# Designing a minibinder for a DUF4160 protein

The target is a DUF4160 domain-containing protein from Gammaproteobacteria.

Target sequence: MPVISRFYGILIAMYFNDHNPPHFHAKYSGYEALFAFDGTILEGELPKRAATFVQEWIGMHKSELEENWRRAKAGEPLNYIAPLE

Starting binder: SKEKKKLFDEIFDILAEMLEVAGGDKELRKIALGLFRKHDAAMEGDSMSVEELKAFKRFAEFVLKKFKEIKANQ

Backbone model:
């Protein structure tokens, strides 16, 4: 699992050559949700406060997420993104 | 177990509220982040019993109460 960030027990992962639209996976306590880079939950769910943390993090790192998506589609190494603090 | 999962979720919510109450206070945030690291390690390693998690929850509740008292005096 290509982990690109981790904070508050939430794992953020982005998979190489994944399906559109652009997204990442957030995992927490057996929950999993797919997030678009505008914060929309495309699939799955997280507990409310965990989802809010992820959405806050997206707002700070949108361009880095877009670059990682481009890298993932191209088969390039992904960048680790700074955790939410 | 279902009981442990419920306790982990409850503790997470308490710790999340600590960060909300702390706002920009660096010392309060440092404390909350330390508890988040303990919570994360316990969940990943499955290293705490139900009773230890109940104790962790009570401690987190106490700390949250103290955060609120500190902020109320500002």
């Amino acid at each position: 699992m290509p982990v690109i960030s981790r904070f508050y027990g939430i794992l953020i992962a982005m998979y190489f050559n994944d399906h559109n639209p652009p997204h990442f996976h957030a995992k927490y306590s057996g929950y999993e949700a797919l997030f678009a880079f505008d914060g929309t939950i495309l699939e799955g769910e997280l507990p409310k406060r965990a989802a809010t943390f992820v959405q806050e993090w997206i707002g700070m790192h949108k361009s880095e997420l877009e670059e990682n998506w481009r890298r993932a589609k191209a088969g390039e190494p992904l960048n680790y993104i700074a955790p939410l603090e | 177990s279902k009981e442990k999962k419920k306790l982990f979720d409850e503790i997470f919510d308490i710790l999340a509220e600590m960060l909300e109450v702390a706002g920009g206070d660096k010392e309060l945030r440092k404390i909350a982040l330390g508890l988040f690291r303990k919570h994360d390690a316990a969940m990943e390693g499955d290293s705490m019993s139900v009773e230890e998690l109940k104790a962790f929850k009570r401690f987190a509740e106490f700390v949250l109460k103290k955060f609120k008292e500190i902020k109320a005096n500002q």

All structures and binding effects described here are computed, and none has been measured.

## Step 1

Q: What does K5Q do in the binder's first helix?

A: The design ranks about the same, so the starting sequence remains the parent, the design on which the next change is made. With Lys5 the binder has no reliable placement on the target. Gln5 hydrogen-bonds to the backbone of target Ser29, but this brings no overall gain.

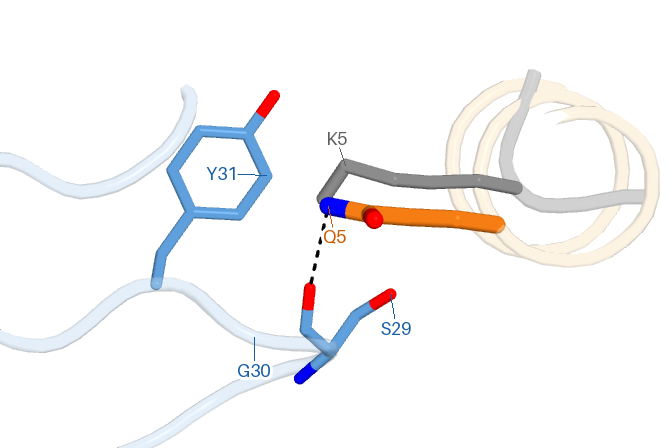
K5Q beside target Ser29, Gly30 and Tyr31, with the old side chain gray, the new one orange and target residues blue. Only one of the repeated predictions is pictured each time, with dashes for its possible hydrogen bonds; a bond that most other predictions lack is treated as absent in the text.

## Step 2

Q: How does F36L fare in the second helix?

A: It ranks worse and is dropped. Neither the aromatic ring nor the smaller leucine gives a dependable pose, so contacts cannot explain the difference.

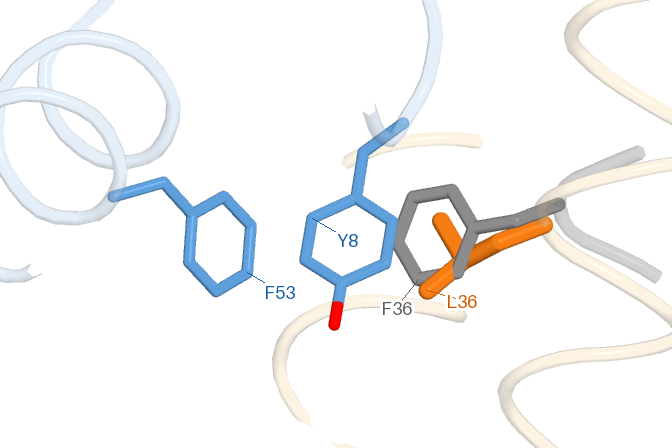
F36L with target Tyr8 and Phe53.

## Step 3

Q: What follows from A16H in helix 1 together with R29L in helix 2?

A: The pair is predicted to impair binding, and the parent stays. One change adds bulk and the other removes a positive charge, but placement is uncertain before and after, and neither can be singled out.

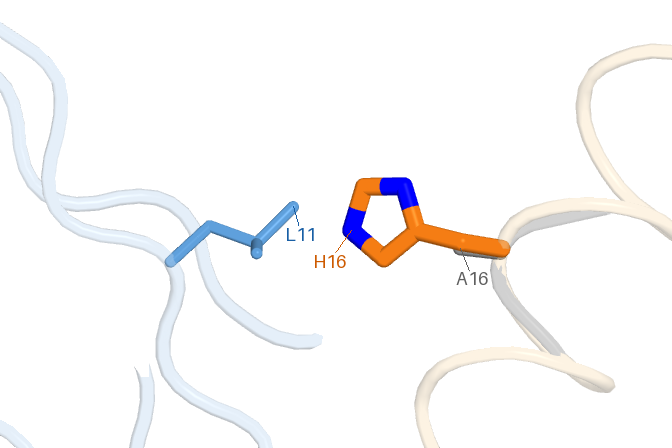
A16H near target Leu11, with the old binder laid onto the new pose.

## Step 4

Q: What is the effect of L19M in helix 1?

A: The modelled interface improves, and this becomes the parent. The Leu19 design has no settled pose, whereas Met19 packs against target Tyr8. Its longer, unbranched side chain may reach the aromatic ring more easily.

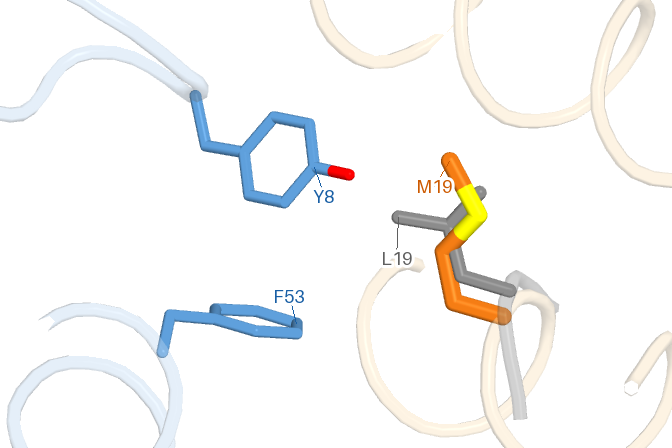
L19M with target Tyr8 and Phe53.

## Step 5

Q: What happens with M18Q, one position away?

A: The ranking hardly moves, and Met18 stays. Neither side chain makes a lasting contact with the target, which probably explains why a polar replacement matters so little.

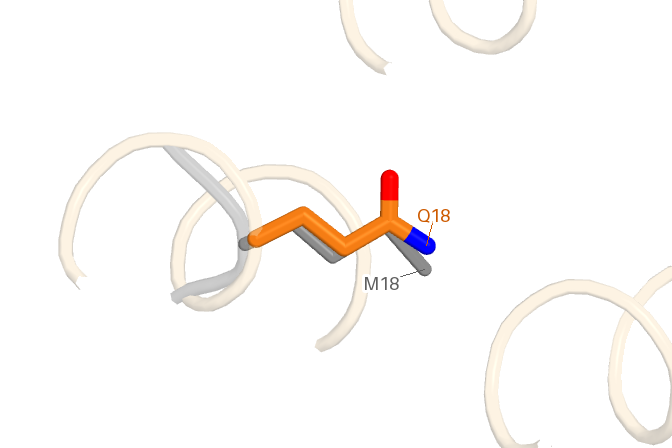
M18Q, with no target residue close enough to be drawn.

## Step 6

Q: How does the binder respond to F12L and F36I, one in each helix?

A: It ranks far worse, and both changes are discarded. In the parent, Phe12 lies against target Tyr28, Arg49, Ala50 and Phe53, while Phe36 meets target Tyr8 and Phe53. With both rings replaced, the pose becomes unreliable. Lost packing is a likely cause, though each change's share is unknown.

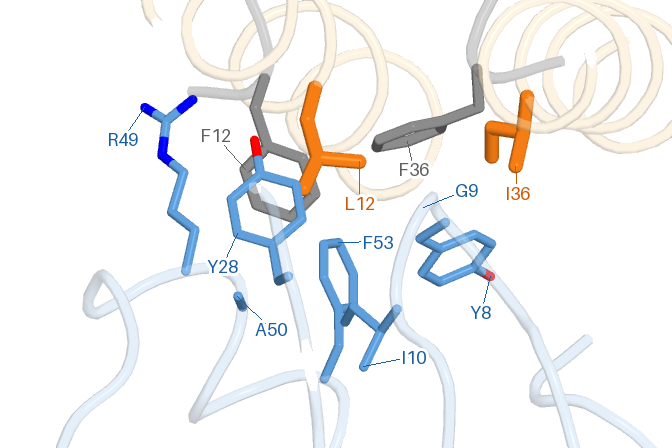
F12L and F36I among target residues including Tyr8, Tyr28, Arg49, Ala50 and Phe53.

## Step 7

Q: What does F36M do to this parent?

A: It gives a poorer predicted binder and is not kept. Phe36 rests on target Tyr8 and Phe53, while the Met36 design has no clear placement. This parent may rely on the rigid ring to hold its position.

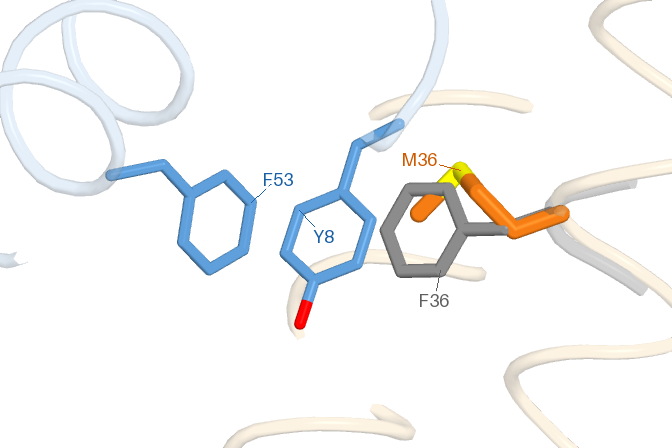
F36M with target Tyr8 and Phe53.

## Step 8

Q: What comes of combining E20D in helix 1 with D40T in helix 2?

A: The design ranks better, and both changes carry forward. The shorter Asp20 preserves the salt bridge that Glu20 makes with target Arg49. Thr40 gives up Asp40's salt bridge to target Arg6, but still packs against target Gly9 and adds a hydrogen bond to its backbone. A small, neutral side chain may suit that loop, although either change could be responsible.

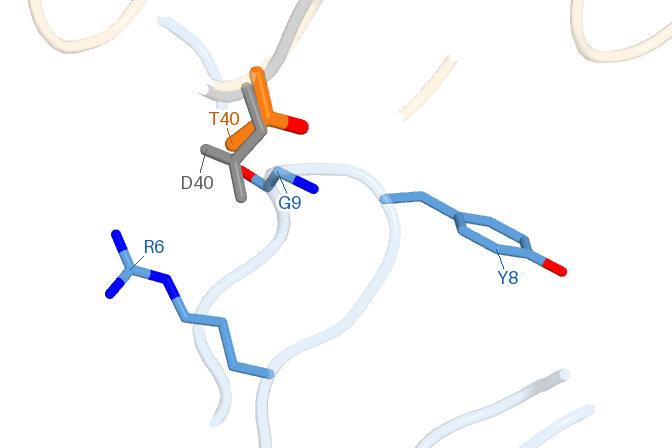
D40T with target Arg6, Tyr8 and Gly9.

## Step 9

Q: What does F36M do with Asp20 and Thr40 in place?

A: Here it is predicted to improve binding, and it joins the parent. Phe36 touches target Tyr8 and Phe53, whereas Met36 keeps only Tyr8 in this model, and binder Lys5 loses its packing against target Tyr31. These losses do not explain a gain. The contrast with step 7 suggests that the preferred residue at position 36 depends on the rest of the binder.

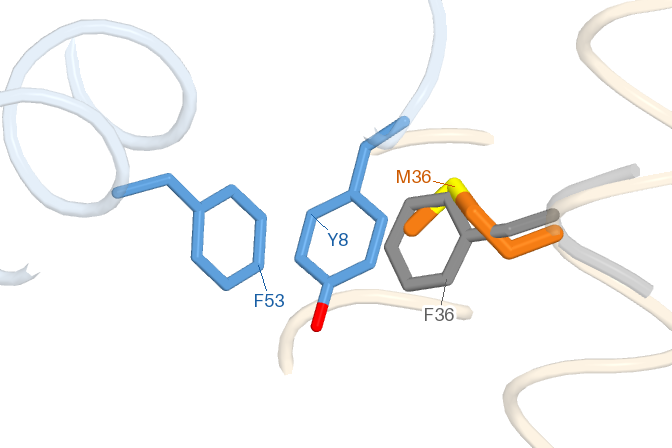
F36M with target Tyr8 and Phe53.

## Step 10

Q: How do D9L in helix 1 and E27P in helix 2 fare together?

A: They make a better predicted binder, which becomes the parent. Asp9 only grazes target Ser29 and Tyr31, while Leu9 packs against target Pro47, a suitable nonpolar partner. Position 27 has no consistent target contact with either residue. The new packing is a plausible explanation, but proline could also help by constraining the binder's backbone.

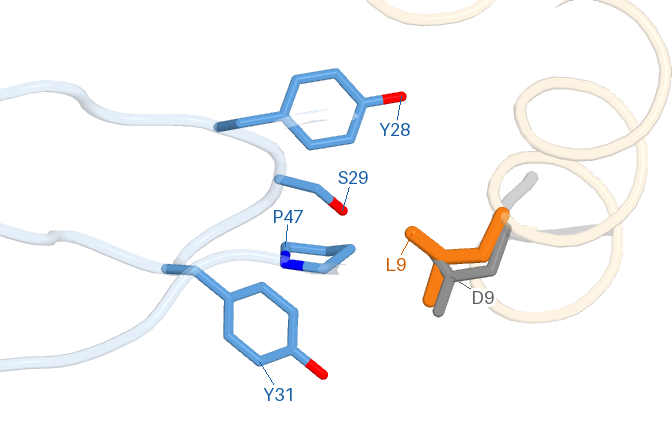
D9L with target Tyr28, Ser29, Tyr31 and Pro47.

## Step 11

Q: What is the result of F12E in helix 1?

A: The modelled interface deteriorates sharply, so Phe12 stays. Its ring fits against target Tyr28, Arg49, Ala50 and Phe53, and with glutamate no dependable pose remains. A possible pairing with Arg49 apparently cannot replace that broad packing surface.

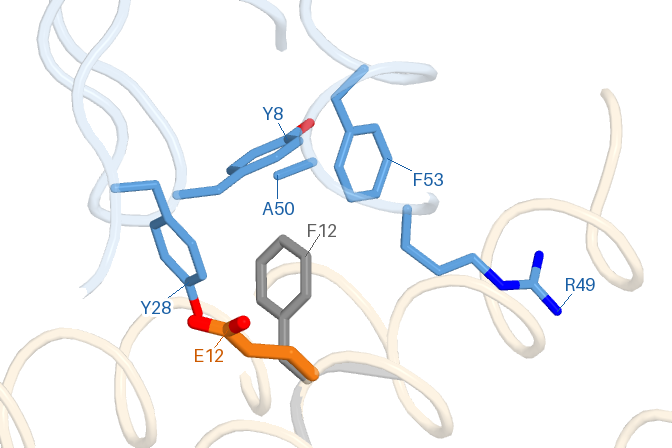
F12E laid onto the earlier design's pose, with target Tyr8, Tyr28, Arg49, Ala50 and Phe53.

## Step 12

Q: And F12N, which puts a neutral amide there?

A: This ranks far worse and is set aside. The binder again lacks a reliable placement without the ring's contacts. Since asparagine is uncharged, the shared problem is probably the loss of a large hydrophobic side chain.

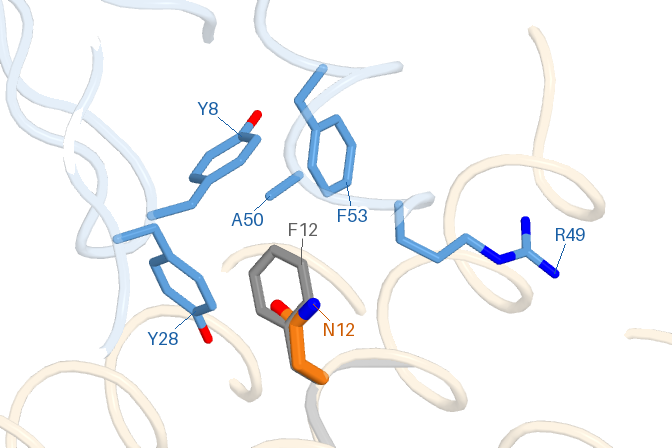
F12N laid onto the earlier design's pose, with target Tyr8, Tyr28, Arg49, Ala50 and Phe53.

## Step 13

Q: What happens when helix 2 takes both T40D and E44K?

A: The result is a much poorer predicted binder, and the parent stands. In this parent, Thr40 only brushes target Tyr8 and Gly9, while Glu44 forms a salt bridge with target Arg6. The variant has no settled pose. Lysine would be expected to repel Arg6, but the returning Asp40 may also contribute.

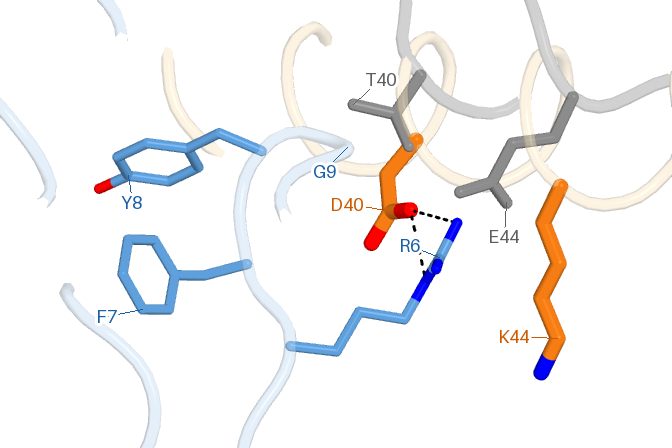
T40D and E44K with target Arg6, Phe7, Tyr8 and Gly9.

## Step 14

Q: What does M36F, restoring the original residue, do now?

A: It ranks far worse, so Met36 is retained. In this comparison both side chains pack against target Tyr8 and Phe53. Elsewhere, binder Met43 gains a contact with target Ser29, and binder Met19 loses its contact with target Phe53. The stiffer ring may shift how this version of the binder sits, though the contacts hardly account for so large a drop.

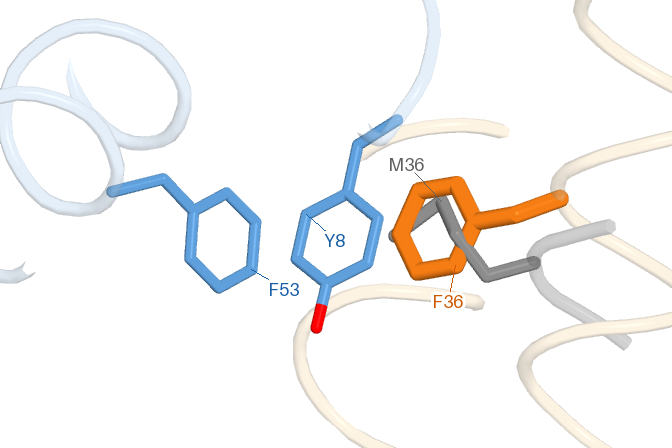
M36F with target Tyr8 and Phe53.

## Step 15

Q: How do R29A and T40M, both in helix 2, affect the design?

A: They are predicted to impair binding severely and are not kept. Binder Arg29 lightly touches target Tyr8 and Glu85, Thr40 skims target Tyr8 and Gly9, and the variant cannot be placed reliably. Such faint contacts explain little. Methionine may crowd the loop, or the arginine's charge may matter near Glu85.

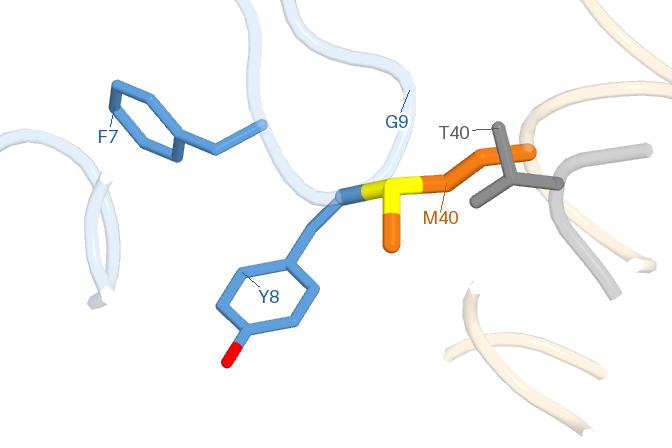
T40M with target Phe7, Tyr8 and Gly9.

## Step 16

Q: What is the effect of M36P?

A: The modelled interface deteriorates greatly, and the parent is unchanged. Met36's packing against target Tyr8 and Phe53 gives way to an uncertain pose. Proline has little reach and lacks a backbone NH, so it probably both removes packing and distorts helix 2.

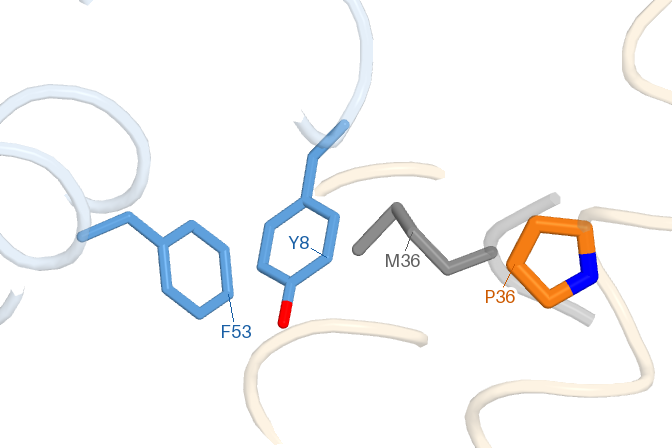
M36P laid onto the earlier design's pose, with target Tyr8 and Phe53.

## Step 17

Q: What follows from A16S in helix 1 with E44A in helix 2?

A: The design ranks far worse, and neither change is adopted. Ser16 touches target Arg49 and Phe53 just as Ala16 does, but Ala44 loses Glu44's salt bridge to target Arg6 and makes no stable contact in its place. That loss is the likelier cause, consistent with step 13, though serine's polarity could also be costly.

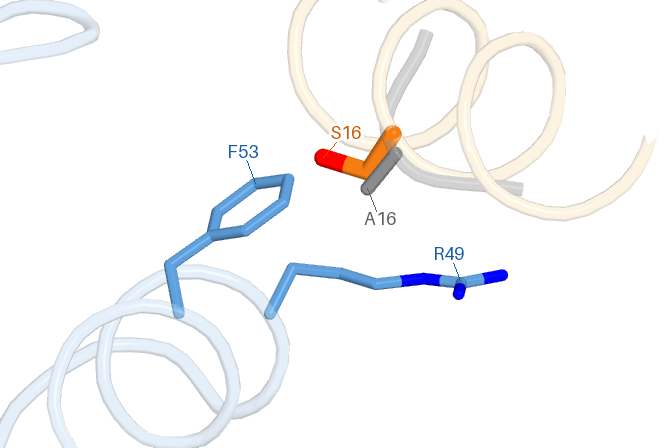
A16S with target Arg49 and Phe53.

## What this target wants from a binder

The best design comes from step 10 and carries D9L, L19M, E20D, E27P, F36M and D40T. It ranks far better than the start and has a confidently predicted interface.

Final binder: SKEKKKLFLEIFDILAEMMDVAGGDKPLRKIALGLMRKHTAAMEGDSMSVEELKAFKRFAEFVLKKFKEIKANQ

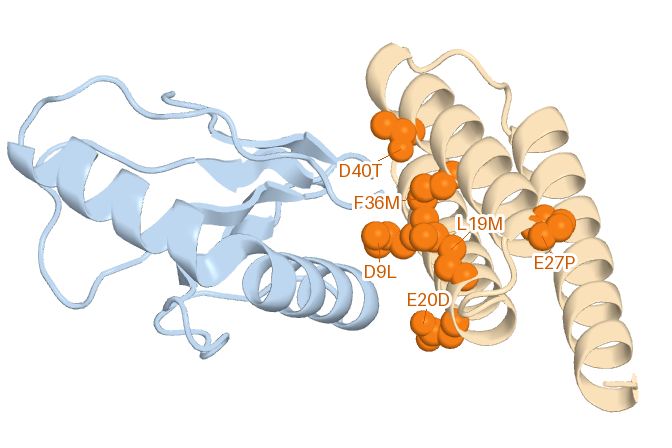
The whole final complex, with the target pale blue, the binder pale orange and side chains that differ from the start as orange spheres.

The predictions favor a hydrophobic center, with binder Phe12 against target Tyr28, Arg49, Ala50 and Phe53. Binder Met19 and Met36 supply flexible packing on target Tyr8 and Phe53, although methionine at 36 is favored only once Asp20 and Thr40 are present. Nonpolar binder residues extend this surface: Leu9 on target Pro47, Ala16 on Arg49 and Phe53, Leu33 on Tyr8 and Glu85, and Met43 on Tyr28.

Around this center, the models favor acidic partners for two target arginines. Binder Asp20 pairs with Arg49, which binder Asp13 also touches, and binder Glu44 pairs with Arg6. Binder Lys5 hydrogen-bonds to the backbone of target Ser29, and the small Thr40 sits beside target Gly9.

The predictions argue most clearly against glutamate or asparagine at binder position 12, and against proline or, in the final design, phenylalanine at 36. They also disfavor designs that remove Glu44's negative charge or replace Ala16, Arg29 or Thr40, though that evidence comes only from paired changes.